Target, an NrpR regulatory domain-containing protein from Euryarchaeota (possibly a single domain of it): MPRLLKFINHSIEDFAIQVTYNPTEGTGQVVYNLSVFRTCDVAPAVEIIRGACRSGVCVSDLVKFIPEGESLDGYKIPPGSTGICTVCSITLDGLLLKRGVPLNPIGGGVIEIVDRIPRRFTQIIRYEDTTIDPLQVLASQDITSISRVISTGNGTILANIRECHMEAEPLVAELLDDLADSRFTGVLEVGMPNSPLLGVQISPQYIGMVAVGGTNPIAAVKEAGYPVITRAMKGLLDVSEMEEISTSSY

Starting design, a 94-residue minibinder: SPQEEVFEVVVRYLDARDLDGPYDALFLRRFERYADEYDREVGDEGGFDYVRFFSFVANRFLDDIRDSATDDELEYVRILLRPMKHVVRRIFRN

Co-folded model of the target and the binder:
Amino acid sequence: MPRLLKFINHSIEDFAIQVTYNPTEGTGQVVYNLSVFRTCDVAPAVEIIRGACRSGVCVSDLVKFIPEGESLDGYKIPPGSTGICTVCSITLDGLLLKRGVPLNPIGGGVIEIVDRIPRRFTQIIRYEDTTIDPLQVLASQDITSISRVISTGNGTILANIRECHMEAEPLVAELLDDLADSRFTGVLEVGMPNSPLLGVQISPQYIGMVAVGGTNPIAAVKEAGYPVITRAMKGLLDVSEMEEISTSSY
Amino acid sequence: SPQEEVFEVVVRYLDARDLDGPYDALFLRRFERYADEYDREVGDEGGFDYVRFFSFVANRFLDDIRDSATDDELEYVRILLRPMKHVVRRIFRN
């Protein structure tokens, strides 16, 4: 029997169910992305990432640095390179699932920001129609302007969207309140029932939820001309192994 | 002023979503009154807290309409005010 293709919506579900992060306690596991930089570029990359997080385009300001020669989930950091783990927005999906909110992941895309307000998705790739992470594909197309959003409040950022039944709205509201004082700052928008969200159609009796893309700070580094390779290593990482980018020694 | 900055963000948010229904308009019309109430009852001792200010304004609006709005209208307003709160938090976080 031929092996069936595994579409991204199924991969999202597999990682999301493993999330144990507790935003009130600041403990547990988040989904992470790994980006690999030349070690000589880490100091300027860190400054750009700090700026991105202050501008509200980051899922979290928690990071983990992986020195050359060390491995994380089977990937070894090459000589002359340093890895930076950032929190993946799929962590939101895990937080919602833990509270009993079943989700339909919709897709990842690019959102236009005008005067710091999200206007609409300008591109979207639906998870059910792809075997490759949409944000990884879109980031490779040089169609974002994260640096411009940071400096002017206008431009484009990476984001993803999911939906849940409107009856779950009280549970969503509780989670958002718990996130308010946490290191998870990635929720961009929550929609109204029976309404499109940022130009994306939402199922009847559902509400949409948009999170910023976990690779937005990395895209900003790439825009500044620093080479970076992002590995789609959607693994789990305990926040106790991570540090705040604002107080890192780099 | 910081209160005027929050008001301008709310206006831009409603405009970006084409939200101009009766409760959207009513919230805008009453905003200054709630801002004045905040100054009297809370103040900004120790610095202005944007999210606390917005939450105060939102709660006062909900209290004001509780007896005249239907359950569906109250639910609409509650759901509307949440994304505004998140936008305020995001924009003024730093």

The site on the target comprises a helical face running from Glu169 to Ala180, strand residues including Ile117 to Arg119 and Leu188 to Val190, and loop residues such as Asp115, Val187 and Met192. The binder approaches it with helices 1 and 4. All structures and effects on binding described here are computed predictions, not measurements. Each candidate carries one swap and is compared with the template, the best design up to that point.

The first candidate, p.Arg90Asn in helix 4, is predicted to bind worse than the starting design and is set aside. The binder's Arg90 packs against target Leu188, whereas asparagine only grazes Gly56, Thr185, Val187 and Leu188. The shorter side chain probably lacks the reach to replace that packing.

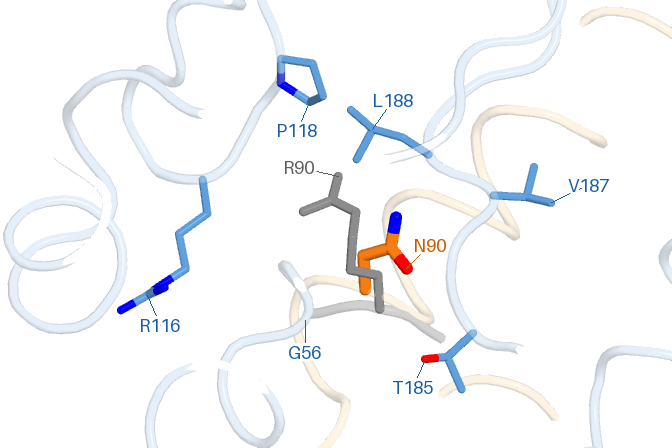
The p.Arg90Asn swap near target Thr185, Val187 and Leu188, with the old side chain in gray, the new one in orange and target residues in blue. These views use one predicted model apiece and draw its polar contacts as dashes; a bond that most other predictions lack is treated as absent in the text.

With p.Asn94Tyr, at the binder's C-terminus, predicted binding is essentially unchanged, so the template stays. Asparagine rests against target Arg54 and hydrogen-bonds to its backbone. Tyrosine gives up that bond but lies against both Cys53 and Arg54, while binder Ala16 loses its packing on target Arg119. The gains and losses may simply cancel.

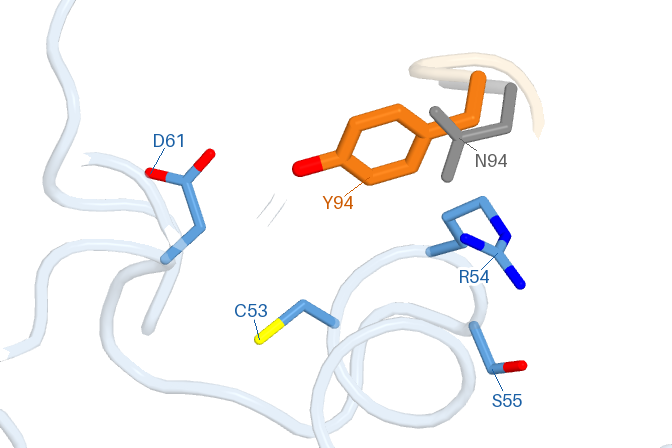
The p.Asn94Tyr swap beside target Cys53, Arg54, Ser55 and Asp61.

In helix 4, p.Arg78Gln is expected neither to help nor to hurt, and it is not kept. Neither side chain holds a lasting contact with the target, which suggests that this charge is dispensable. Binder Pro83 gains packing against target Val190, without evident benefit.

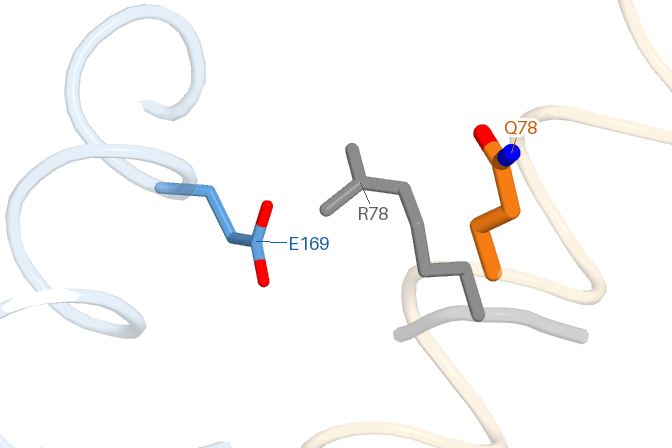
The p.Arg78Gln swap, drawn with target Glu169.

The loop swap p.Gly21Asn leaves the modelled interface about as good as before and is not adopted. Glycine and asparagine both stay clear of the target, so the added amide has no partner there.

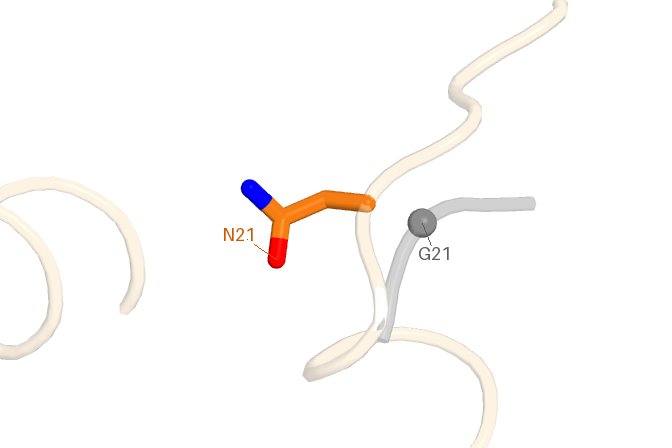
The p.Gly21Asn swap, with no target residue close enough to be drawn.

The candidate carrying p.Tyr13Trp, in helix 1, is a far better predicted binder and becomes the template. Tyrosine only brushes target Ile117 and Glu189, but tryptophan forms a hydrogen bond to Glu189. Further packing appears elsewhere: binder Arg12 against target Ile117, binder Arg17 against target Glu189, and binder Leu80 against target Met192. Both aromatic side chains can donate a hydrogen bond, so the advantage probably lies in geometry, with the indole presenting its NH to the carboxylate and helping both helices settle.

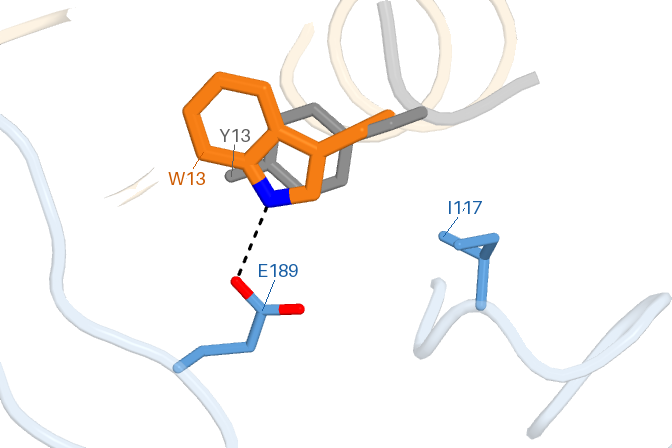
The p.Tyr13Trp swap beside target Ile117 and Glu189.

When p.His86Gln is introduced into helix 4 of this template, the modelled interface deteriorates sharply, and the swap is discarded. Histidine packs against target Leu176 and Val187 and hydrogen-bonds to the Val187 backbone. Glutamine preserves the Val187 interactions but no longer packs on Leu176. Binder Arg90 gains a hydrogen bond to the backbone of target Arg116, yet helix 1 loosens: its Arg12 and Arg17 lose packing on target Ile117 and Glu189, and its Asp15 loses a salt bridge to target Arg119. A flexible amide seems a poor substitute for a flat ring between these hydrophobic residues.

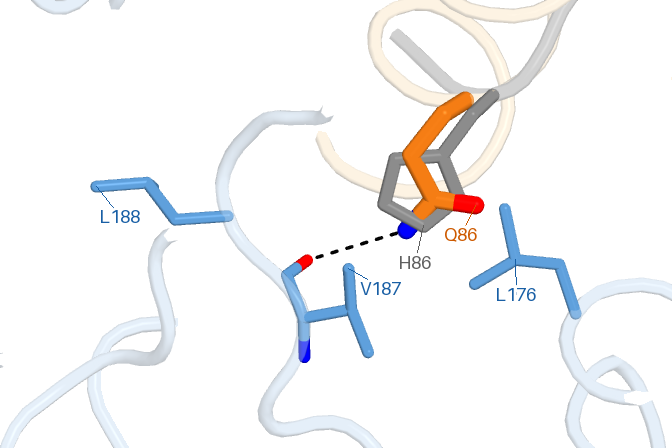
The p.His86Gln swap among target Leu176, Val187 and Leu188.

At the same position, p.His86Asn is also expected to be a weaker binder than the template, which keeps its histidine. Asparagine makes only glancing contact with target Leu176, Val187 and Leu188, losing both the packing and the backbone hydrogen bond. Elsewhere, binder Arg90 again bonds to the backbone of target Arg116, binder Asn94 loses its bond to target Arg54, and binder Glu75 comes near the like charge of target Glu169. Neither amide reproduces the ring's packing on Leu176, a plausible common cause. The local contacts do not explain why asparagine costs less than glutamine.

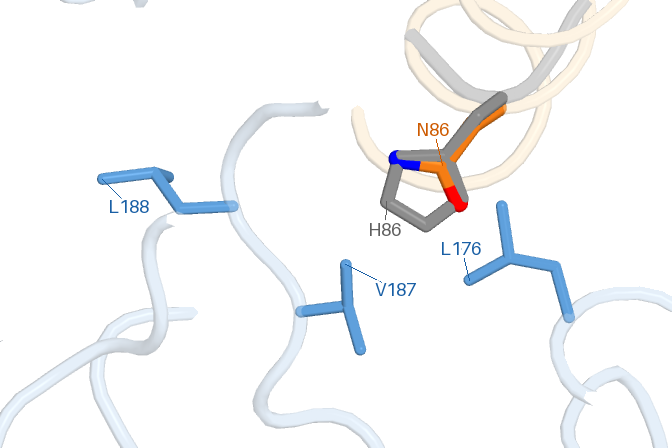
The p.His86Asn swap among target Leu176, Val187 and Leu188.

The swap p.Pro83Arg, also in helix 4, is expected to help, and it joins Trp13 in the template. Proline simply packs against target Val190. Arginine retains that contact, extends it to Gly191, hydrogen-bonds to the backbone of both residues and forms a salt bridge with target Glu169. A long, positively charged donor suits a spot where an acid lies near accessible backbone, and removing proline may also favor the helix. These gains apparently outweigh the approach of binder Glu75 to target Glu169 and the loss of packing between binder Ile91 and target Ile117.

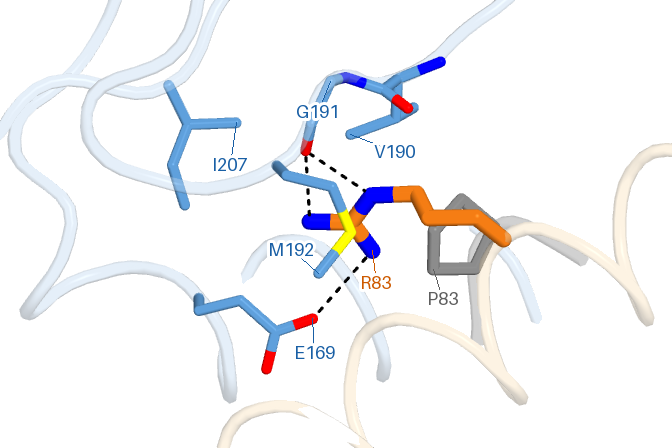
The p.Pro83Arg swap near target Glu169, Val190, Gly191, Met192 and Ile207.

Predicted binding holds level with p.Val9Ile in helix 1, so valine remains. The extra methylene turns a marginal contact with target Ile117 into proper packing, but this hydrophobic addition seems too small to matter.

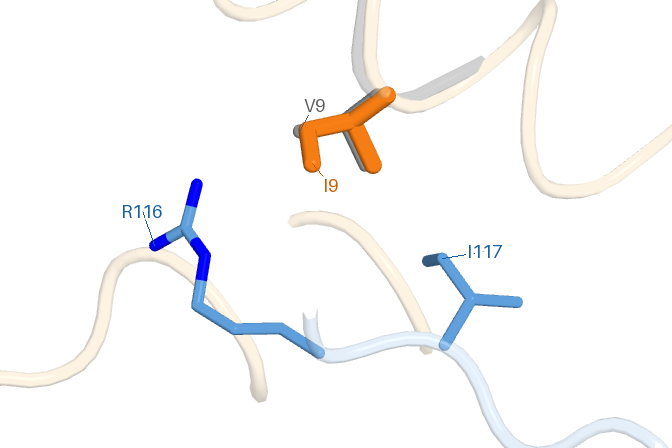
The p.Val9Ile swap beside target Arg116 and Ile117.

The p.Arg89Phe candidate, altered in helix 4, is predicted to bind about as well as the template and does not replace it. Arginine forms a salt bridge with target Asp177 and packs on Ala180, and phenylalanine keeps only the packing. Binder Arg93 also loses its hydrogen bond to the backbone of target Ala180, and binder Glu75 and Arg82 ease away from target Glu169. The Asp177 salt bridge may contribute little, or the ring may compensate for it.

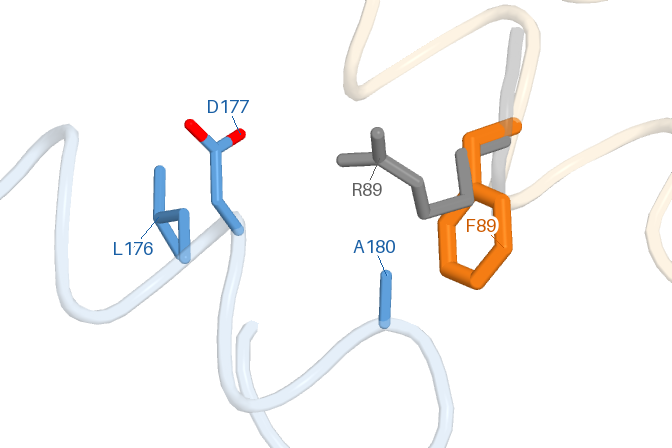
The p.Arg89Phe swap near target Leu176, Asp177 and Ala180.

For p.Ala16Gly in helix 1, no real change in binding is expected, and alanine stays. Removing the methyl group ends this position's packing on target Arg119. Binder Asp15 trades its salt bridge to that arginine for a backbone hydrogen bond, binder Arg12 gains a similar bond, and binder Trp13 packs on target Glu189. Binder Glu75 and Arg82 again ease away from target Glu169. The interface appears to rearrange enough to absorb the loss.

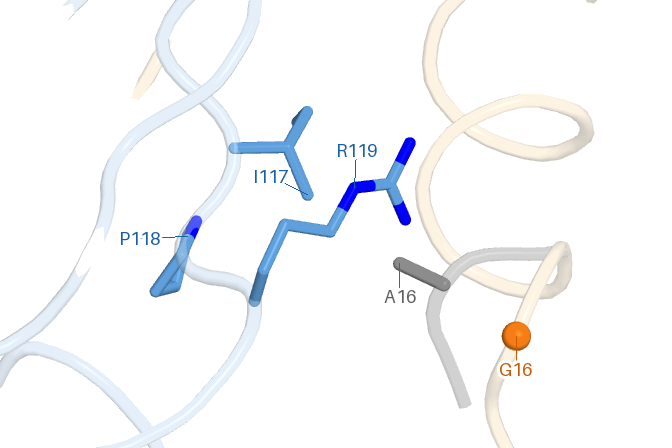
The p.Ala16Gly swap beside target Ile117, Pro118 and Arg119.

An equivalent predicted binder results from p.Lys85Leu in helix 4, and the template is retained. Although Lys85 forms a salt bridge with target Asp177 in the starting design, it scarcely reaches that residue in the current template. Leucine makes no persistent contact, so there is presumably little to lose or gain.

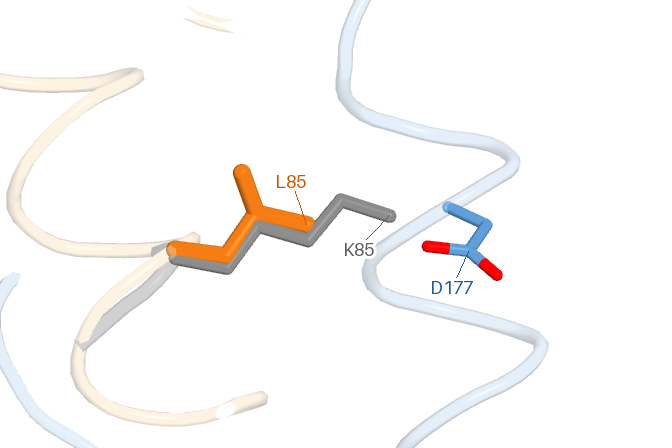
The p.Lys85Leu swap, drawn with target Asp177.

The modelled interface neither improves nor deteriorates appreciably with p.Arg82Gln in helix 4, which is not carried forward. Arginine packs against target Glu169 and forms a salt bridge with it, whereas glutamine merely skims target Leu176. Binder Arg89 loses its salt bridge to target Asp177 and binder Arg83 its packing on target Gly191, while binder Arg90 gains packing on target Pro118. Because Arg83 still pairs with Glu169, the charge at position 82 may be redundant.

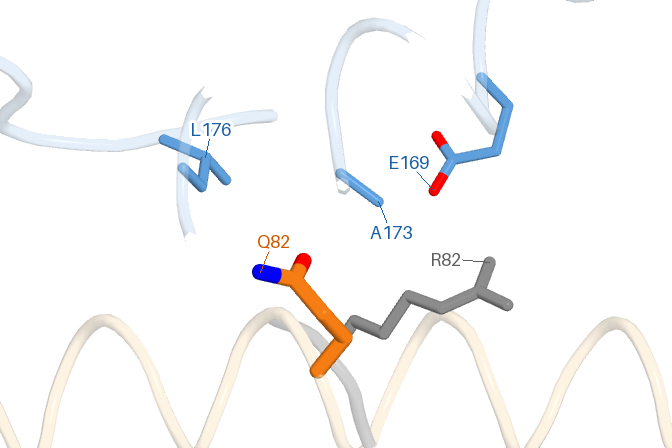
The p.Arg82Gln swap near target Glu169, Ala173 and Leu176.

Shortening a helix 4 side chain through p.Ile79Val makes little difference to predicted binding, and isoleucine is kept. Both residues pack against target Glu169, Met192 and Pro193, so the smaller branched side chain appears sufficient to cover this patch.

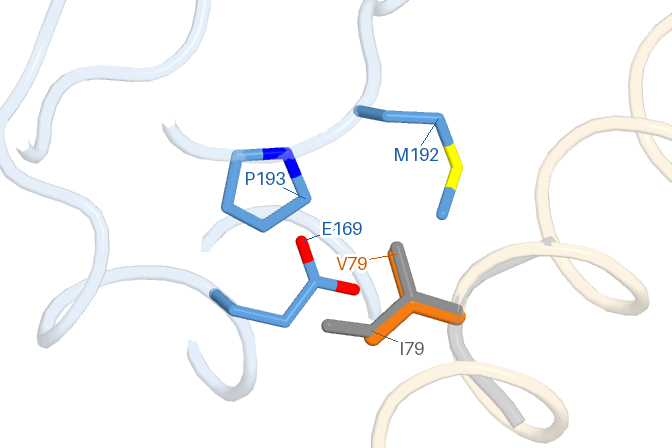
The p.Ile79Val swap beside target Glu169, Met192 and Pro193.

The best design overall combines p.Tyr13Trp and p.Pro83Arg. It is predicted to bind far better than the starting design, and its interface is modelled with confidence.

Final design: SPQEEVFEVVVRWLDARDLDGPYDALFLRRFERYADEYDREVGDEGGFDYVRFFSFVANRFLDDIRDSATDDELEYVRILLRRMKHVVRRIFRN

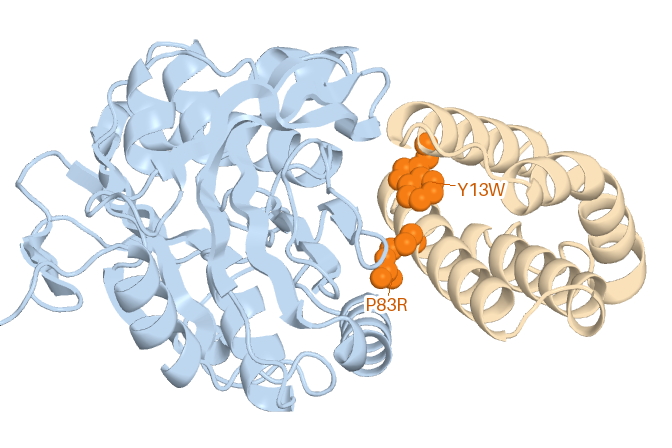
The whole final complex, with the target in pale blue, the binder in pale orange and the side chains that differ from the start as orange spheres.

Against this target, the predictions favor side chains that combine close packing with well-placed hydrogen bonds along the stretch from Val187 to Gly191. On the binder, position 13 is best served by tryptophan donating to target Glu189, and position 83 by arginine reaching target Glu169 and the backbone of Val190 and Gly191. Position 86 favors histidine, which spans target Leu176 and Val187. Position 90 favors arginine, which in the final model packs on target Leu188, bonds to its backbone and forms a salt bridge with Glu189.

Binder Arg12 and Arg17 supply further salt bridges, to target Asp115 and Glu189, and binder Tyr76 and Leu80 cover target Met192, although none of these is varied here. Position 79 accepts either branched hydrophobic residue tried, and positions 9, 16, 21, 78, 82, 85, 89 and 94 each tolerate the individual swap tested without predicted gain. The changes to avoid are glutamine or asparagine in place of His86, and asparagine in place of Arg90.